Engineer: The target is the competence protein ComFB, and the binder is an antibody Fv.

Target: MLNISNYYERLVIDQLWRLAEQADEPFSQAFQEDVACLALNKLPPCYVRNTIDKGINVNEQQYQEMAGAVDIAVEQAIQQVLRRPREHRND

Starting design: VH: QLQLQESGPGLVKPSETLTLTCTVSGGPILNRDAYWVWIRQPPGKGLEWIGHIRQHGITIYNPSLKSRVTVSVDTSKNQFSLKLNSVAATDTALYYCARVFQRSRRDLSVIWGQGTLVTVSS VL: QSALTQPASVSGSPGQSITISCTGTSSDVGRLSSASWYQQHPGKAPELMIYKVSIRASGVSDRFSGSKSGNTASLTISGLQAEDEADYYCSSSTILGVMVFGGGTKLTVL

Where is the site?

Analyst: On a mostly helical surface with an adjoining loop. All structures and outcomes here are computed, not measured in an assay. Numbering is sequential along each chain. Binder residues carry VH or VL, and unlabelled ones are the target's. Each design builds on the best so far, called the reference.

Engineer: VH Arg32 grazes Arg18, and VL Ile95 rests against Phe27. Is VH R32Y with VL I95V predicted to improve on the start?

Analyst: No, it is a large step backward, with no reliable pose. Valine may be too short to cover Phe27, though either edit could be responsible.

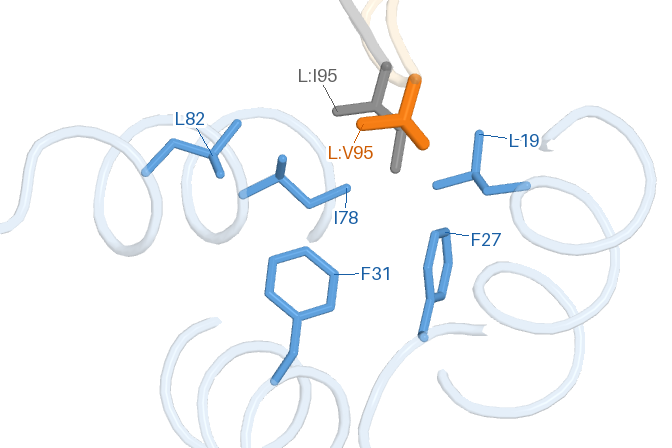
VL I95V near Phe27, Phe31 and Ile78, with the old side chain gray, the new one orange and target residues blue. Each close-up shows one of several predicted models, with close polar atoms joined by dashes; a bond that most other predictions lack is treated as absent in the text.

Engineer: VH Arg105 shares a backbone hydrogen bond with Glu21, and VL Ser33 brushes Asp24 and Glu25. Could VH R105W with VL S33Y weaken the interaction?

Analyst: Yes, it is predicted to weaken greatly, and the placement becomes uncertain. Two bulky aromatics may suit this acidic stretch poorly.

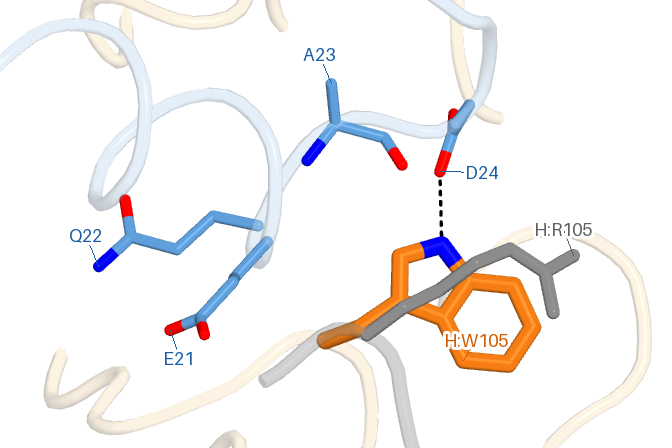
VH R105W beside Glu21 and Gln22.

Engineer: VH His56 lies against Gly68 and hydrogen-bonds to Asp71. VL Lys52 bonds to Gln22's backbone and salt-bridges Asp24. Tell me what VH H56M with VL K52N does to affinity.

Analyst: It sharply lowers predicted affinity. No dependable pose emerges, perhaps because methionine cannot replace the hydrogen bond, nor asparagine the charge.

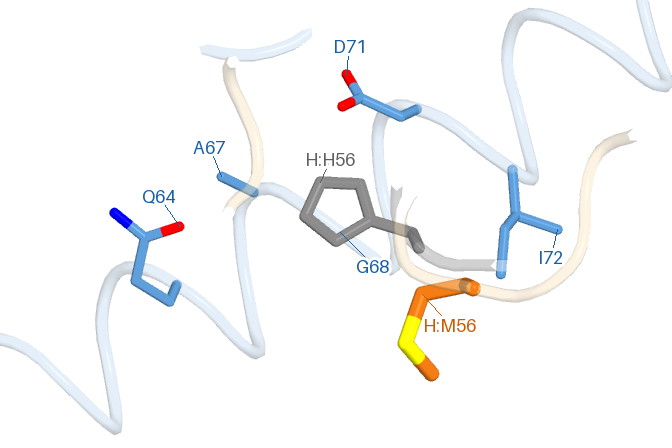
VH H56M near Gly68 and Asp71.

Engineer: Does VH H56S, changing that same histidine, damage the interface when paired with VH S104R, where serine skims Glu21 and Gln22?

Analyst: Yes, modelled binding suffers badly. The pose is unresolved, but serine may be too small to reach Asp71.

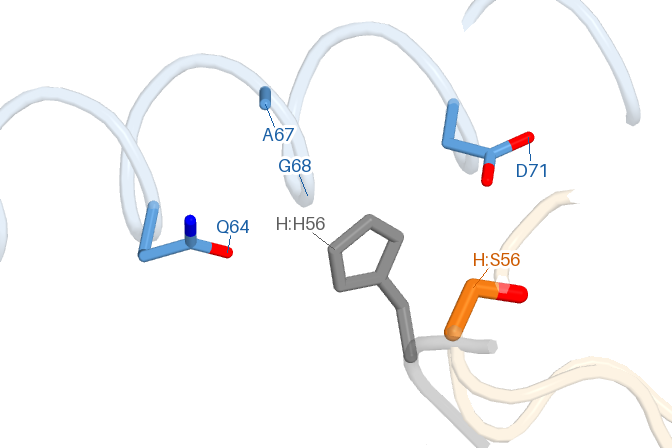
VH H56S near Gly68 and Asp71, with the variant laid onto the earlier pose.

Engineer: VH Ile60 just reaches Glu75 and Gln79, while VH Arg106 has no lasting contact. With VH I60Y and VH R106Y, is binding tightened or loosened?

Analyst: Loosened, by the prediction. VH Tyr60 hydrogen-bonds to Glu75 and leans on Gln79, while VH Tyr106 stays unengaged. Despite gains elsewhere, Asp71 loses its salt bridge with VH Arg54 and its packing with VH Ile58, which may explain the decline.

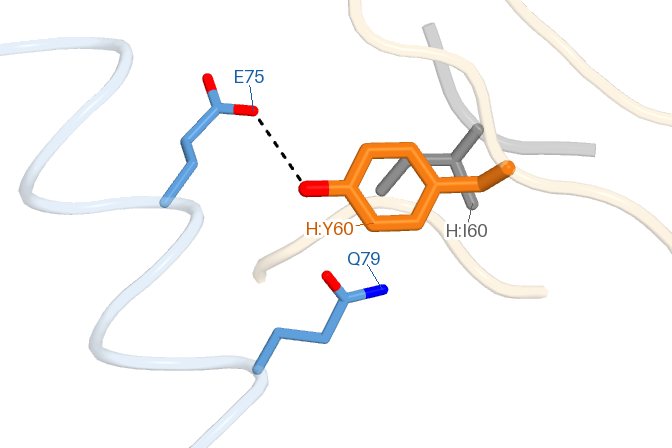
VH I60Y beside Glu75 and Gln79.

Engineer: VH Ile58 sits against Asp71, Ile72 and Glu75, and VL Lys52 pairs with Asp24. Does VH I58L with VL K52E give better affinity than the reference?

Analyst: No, far poorer predicted affinity, without a trustworthy pose. Glutamate probably turns attraction to Asp24 into repulsion.

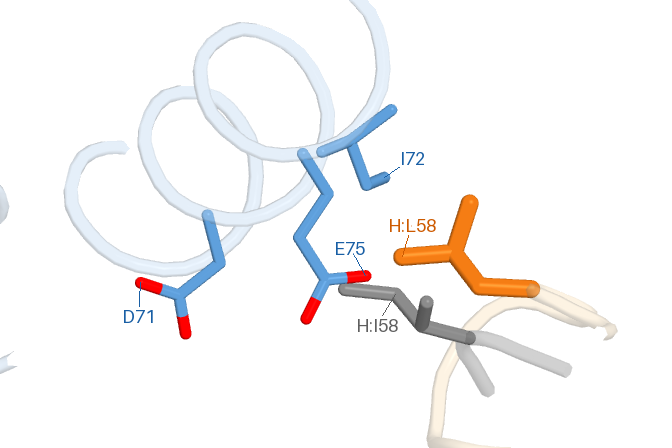
VH I58L near Asp71, Ile72 and Glu75.

Engineer: VH Gln102 packs and hydrogen-bonds with Gln22, while VL Arg31 lacks a steady partner. Is VH Q102L with VL R31N an improvement?

Analyst: No, a predicted step backward. The placement is unclear, though losing the glutamine's polar amide could contribute.

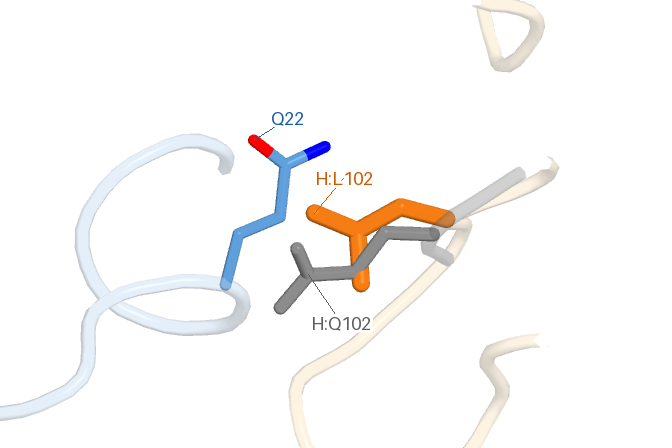
VH Q102L beside Gln22.

Engineer: VH Arg54 salt-bridges Asp71 and Glu75 but lies near the like-charged Arg18. Could VH R54K weaken binding, together with VH I58L on the same acids?

Analyst: Unlikely; predicted binding stays similar. Both new residues contact Glu75, the lysine through a salt bridge. VH Arg32 takes over Asp71 and bonds to Gln15, possibly compensating. The reference stays.

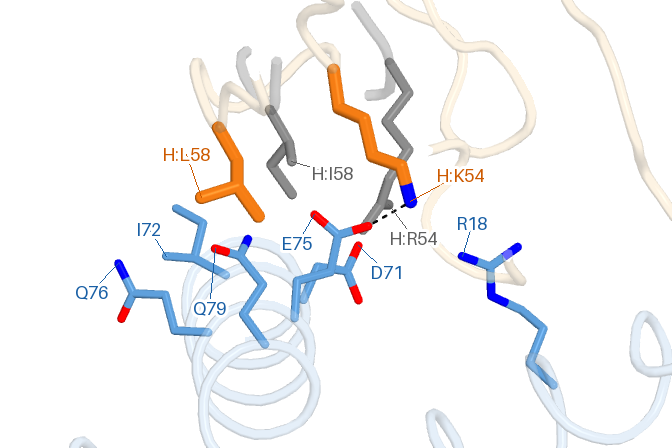
VH R54K and VH I58L near Arg18, Asp71 and Glu75.

Engineer: VH Gln55 only brushes Asp71. What does VH Q55P do to affinity, again with VH I58L?

Analyst: It lowers computed affinity. VH Leu58 meets Ile72 and Glu75, the proline has no stable contact, and Asp71 again trades VH Arg54 for VH Arg32. Proline may constrain CDR-H2 unfavorably.

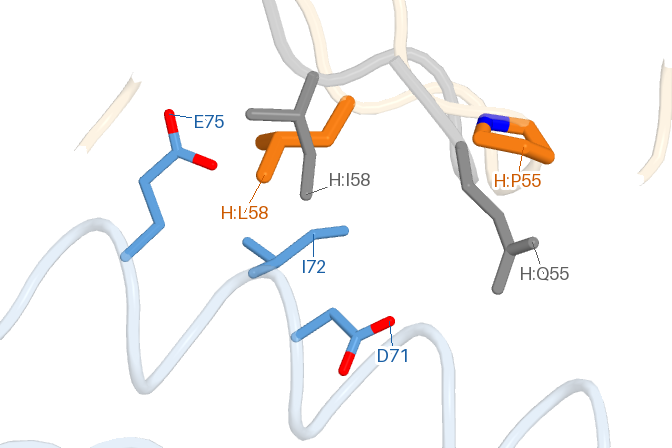
VH Q55P and VH I58L near Asp71, Ile72 and Glu75.

Engineer: VH Arg105 holds Glu21's backbone, and VL Ser34 grazes Asp24. Does VH R105F with VL S34R damage the interface?

Analyst: Yes, expected binding suffers severely, leaving no clear pose. Both designs with an aromatic at VH position 105 fare badly, hinting that arginine suits the nearby acids, though neither isolates it.

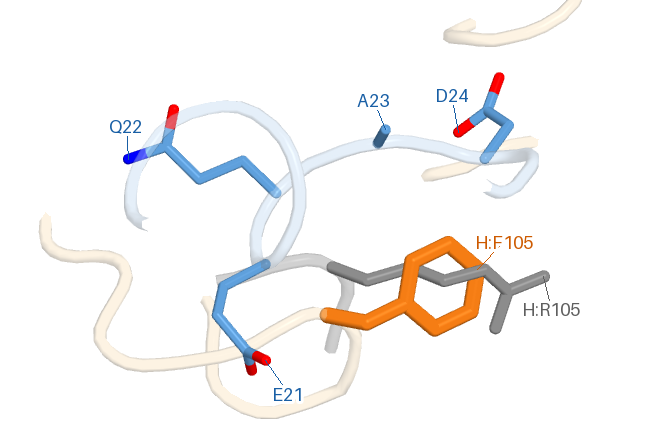
VH R105F near Glu21 and Asp24.

Engineer: VL Leu96 nestles against Glu75, Ile78 and Gln79. With VL L96I, plus VL S34V at that serine by Asp24, is binding tightened or loosened?

Analyst: Greatly loosened in the prediction, with no settled pose. Side chains branching close to the backbone may fit poorly, and valine also removes a hydroxyl.

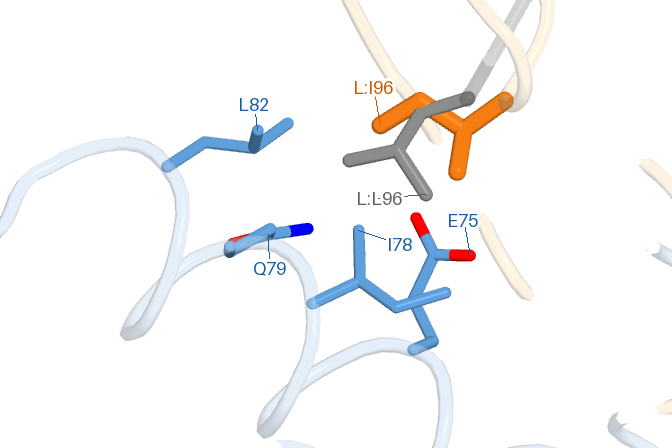
VL L96I near Glu75, Ile78 and Gln79, with the variant laid onto the earlier pose.

Engineer: Neither VL Arg31 nor VL Ala35 consistently touches the target. Does VL R31F with VL A35R give better affinity?

Analyst: Yes, better predicted affinity, making this the reference. The pose shifts: VL Phe31 meets the target's Phe27 and Phe31, and VL Arg35 makes a backbone hydrogen bond with Asp24. VH Arg32 engages Gln15 and Asp71, while VH Gln102 loses its hydrogen bonds. Aromatic packing or positive charge near the acidic loop could be helping.

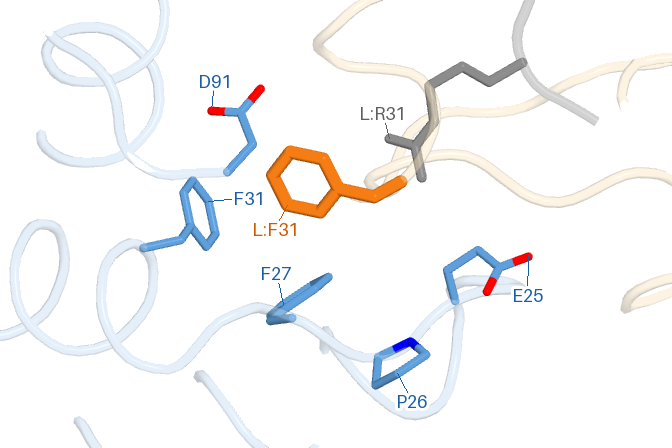
VL R31F near the target's Phe27 and Phe31, with the old binder laid onto the new pose.

Engineer: Now VH Gln55 has no steady contact, and VH Ile58 packs only against Ile72. Is VH Q55S with VH I58L an improvement?

Analyst: Yes, a predicted improvement, and both edits carry forward. Leucine reaches Glu75 as well as Ile72, while serine stays unengaged. Given leucine's mixed history, any benefit probably depends on the pose and accompanying edits.

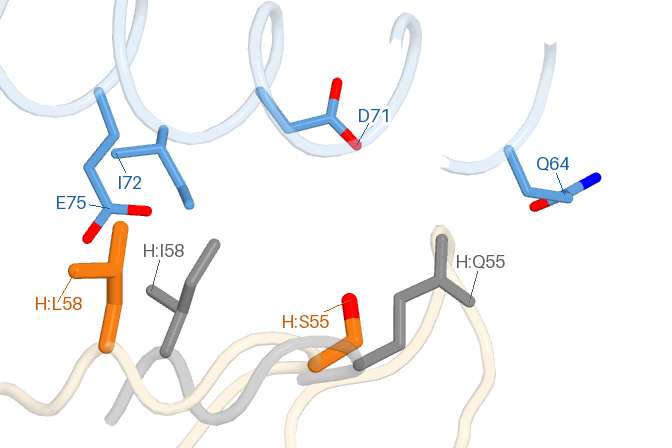
VH Q55S and VH I58L near Asp71, Ile72 and Glu75.

Engineer: VL Lys52 now only skims Glu21 through Asp24, and VL Leu96 rests on Glu75 and Ile78. Could VL K52A with VL L96M weaken the interaction?

Analyst: Yes, a large weakening is predicted, with no reliable pose. The lysine's charge may matter despite its light contact, or leucine's shape may be hard to replace.

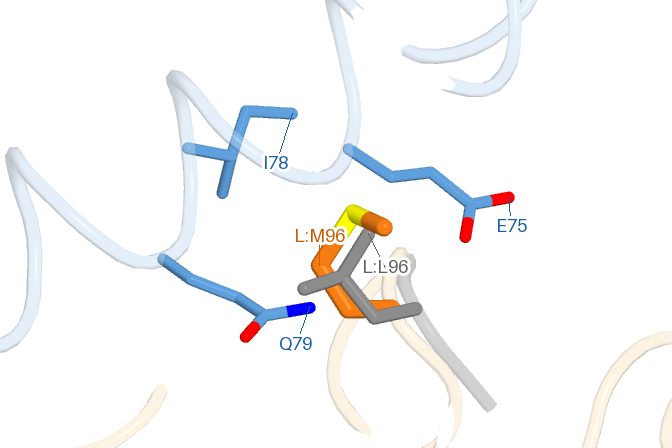
VL L96M beside Glu75, Ile78 and Gln79.

Engineer: VH Ile60 brushes Glu75 and Gln79, and VL Phe31 lies against the two target phenylalanines. What does VH I60Q with VL F31R do to affinity?

Analyst: It raises predicted affinity, giving a new reference. VH Gln60 hydrogen-bonds to Glu75, and the restored VL Arg31 grazes Ala23 and Glu25. VH Leu58 gains Asp71, and VL Ile95 trades Leu19 and Ala23 for Ile78. Tyrosine also bonds to Glu75 in a poorer design, so that bond alone is no explanation; glutamine may fit more easily.

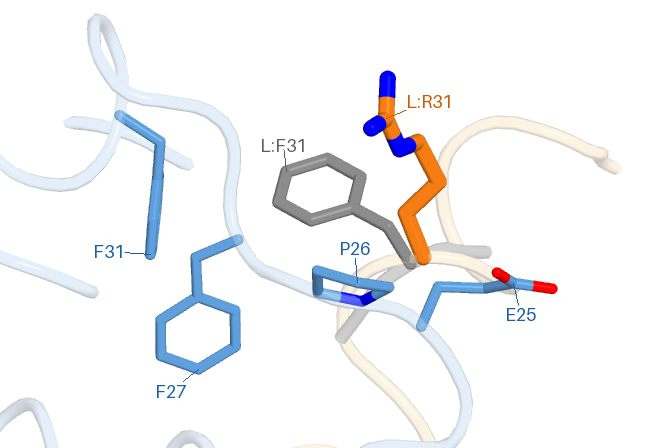
VL F31R near the target's Glu25, Phe27 and Phe31.

Engineer: Which design is best overall?

Analyst: That one, carrying VH Q55S, VH I58L, VH I60Q and VL A35R. It is predicted to bind far better than the start, with moderate confidence in its interface.

Final design: VH: QLQLQESGPGLVKPSETLTLTCTVSGGPILNRDAYWVWIRQPPGKGLEWIGHIRSHGLTQYNPSLKSRVTVSVDTSKNQFSLKLNSVAATDTALYYCARVFQRSRRDLSVIWGQGTLVTVSS VL: QSALTQPASVSGSPGQSITISCTGTSSDVGRLSSRSWYQQHPGKAPELMIYKVSIRASGVSDRFSGSKSGNTASLTISGLQAEDEADYYCSSSTILGVMVFGGGTKLTVL

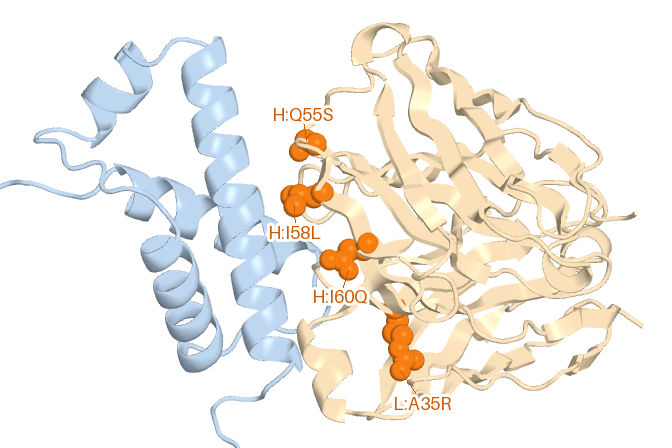
The final complex, with the target pale blue, the binder pale orange and side chains differing from the start as orange spheres.

Engineer: What does this target want from a binder?

Analyst: The predictions favor positive charges and hydrogen-bond donors facing Asp71 and Glu75, supplied by VH Arg32, VH Arg54 and VH Gln60. VH His56 and VH Leu58 pack alongside, and VH Asp33 pairs with Arg18.

Around Glu21 to Asp24, they favor polar and basic residues: VH Gln102 and VH Arg105, with VL Ser33, VL Ser34, VL Arg35, VL Lys52 and framework VL Lys68. The target's hydrophobic patch of Phe27, Phe31, Ile78 and Leu82 takes aliphatic VL Leu32, VL Ile95 and VL Leu96, with no need for an aromatic at VL position 31.

They disfavor aromatics at VH position 105 and the tested replacements of VH His56, VL Ser34, VL Lys52, VL Ile95 and VL Leu96, even conservative ones. Since the edits come in pairs, each single-position preference remains an inference.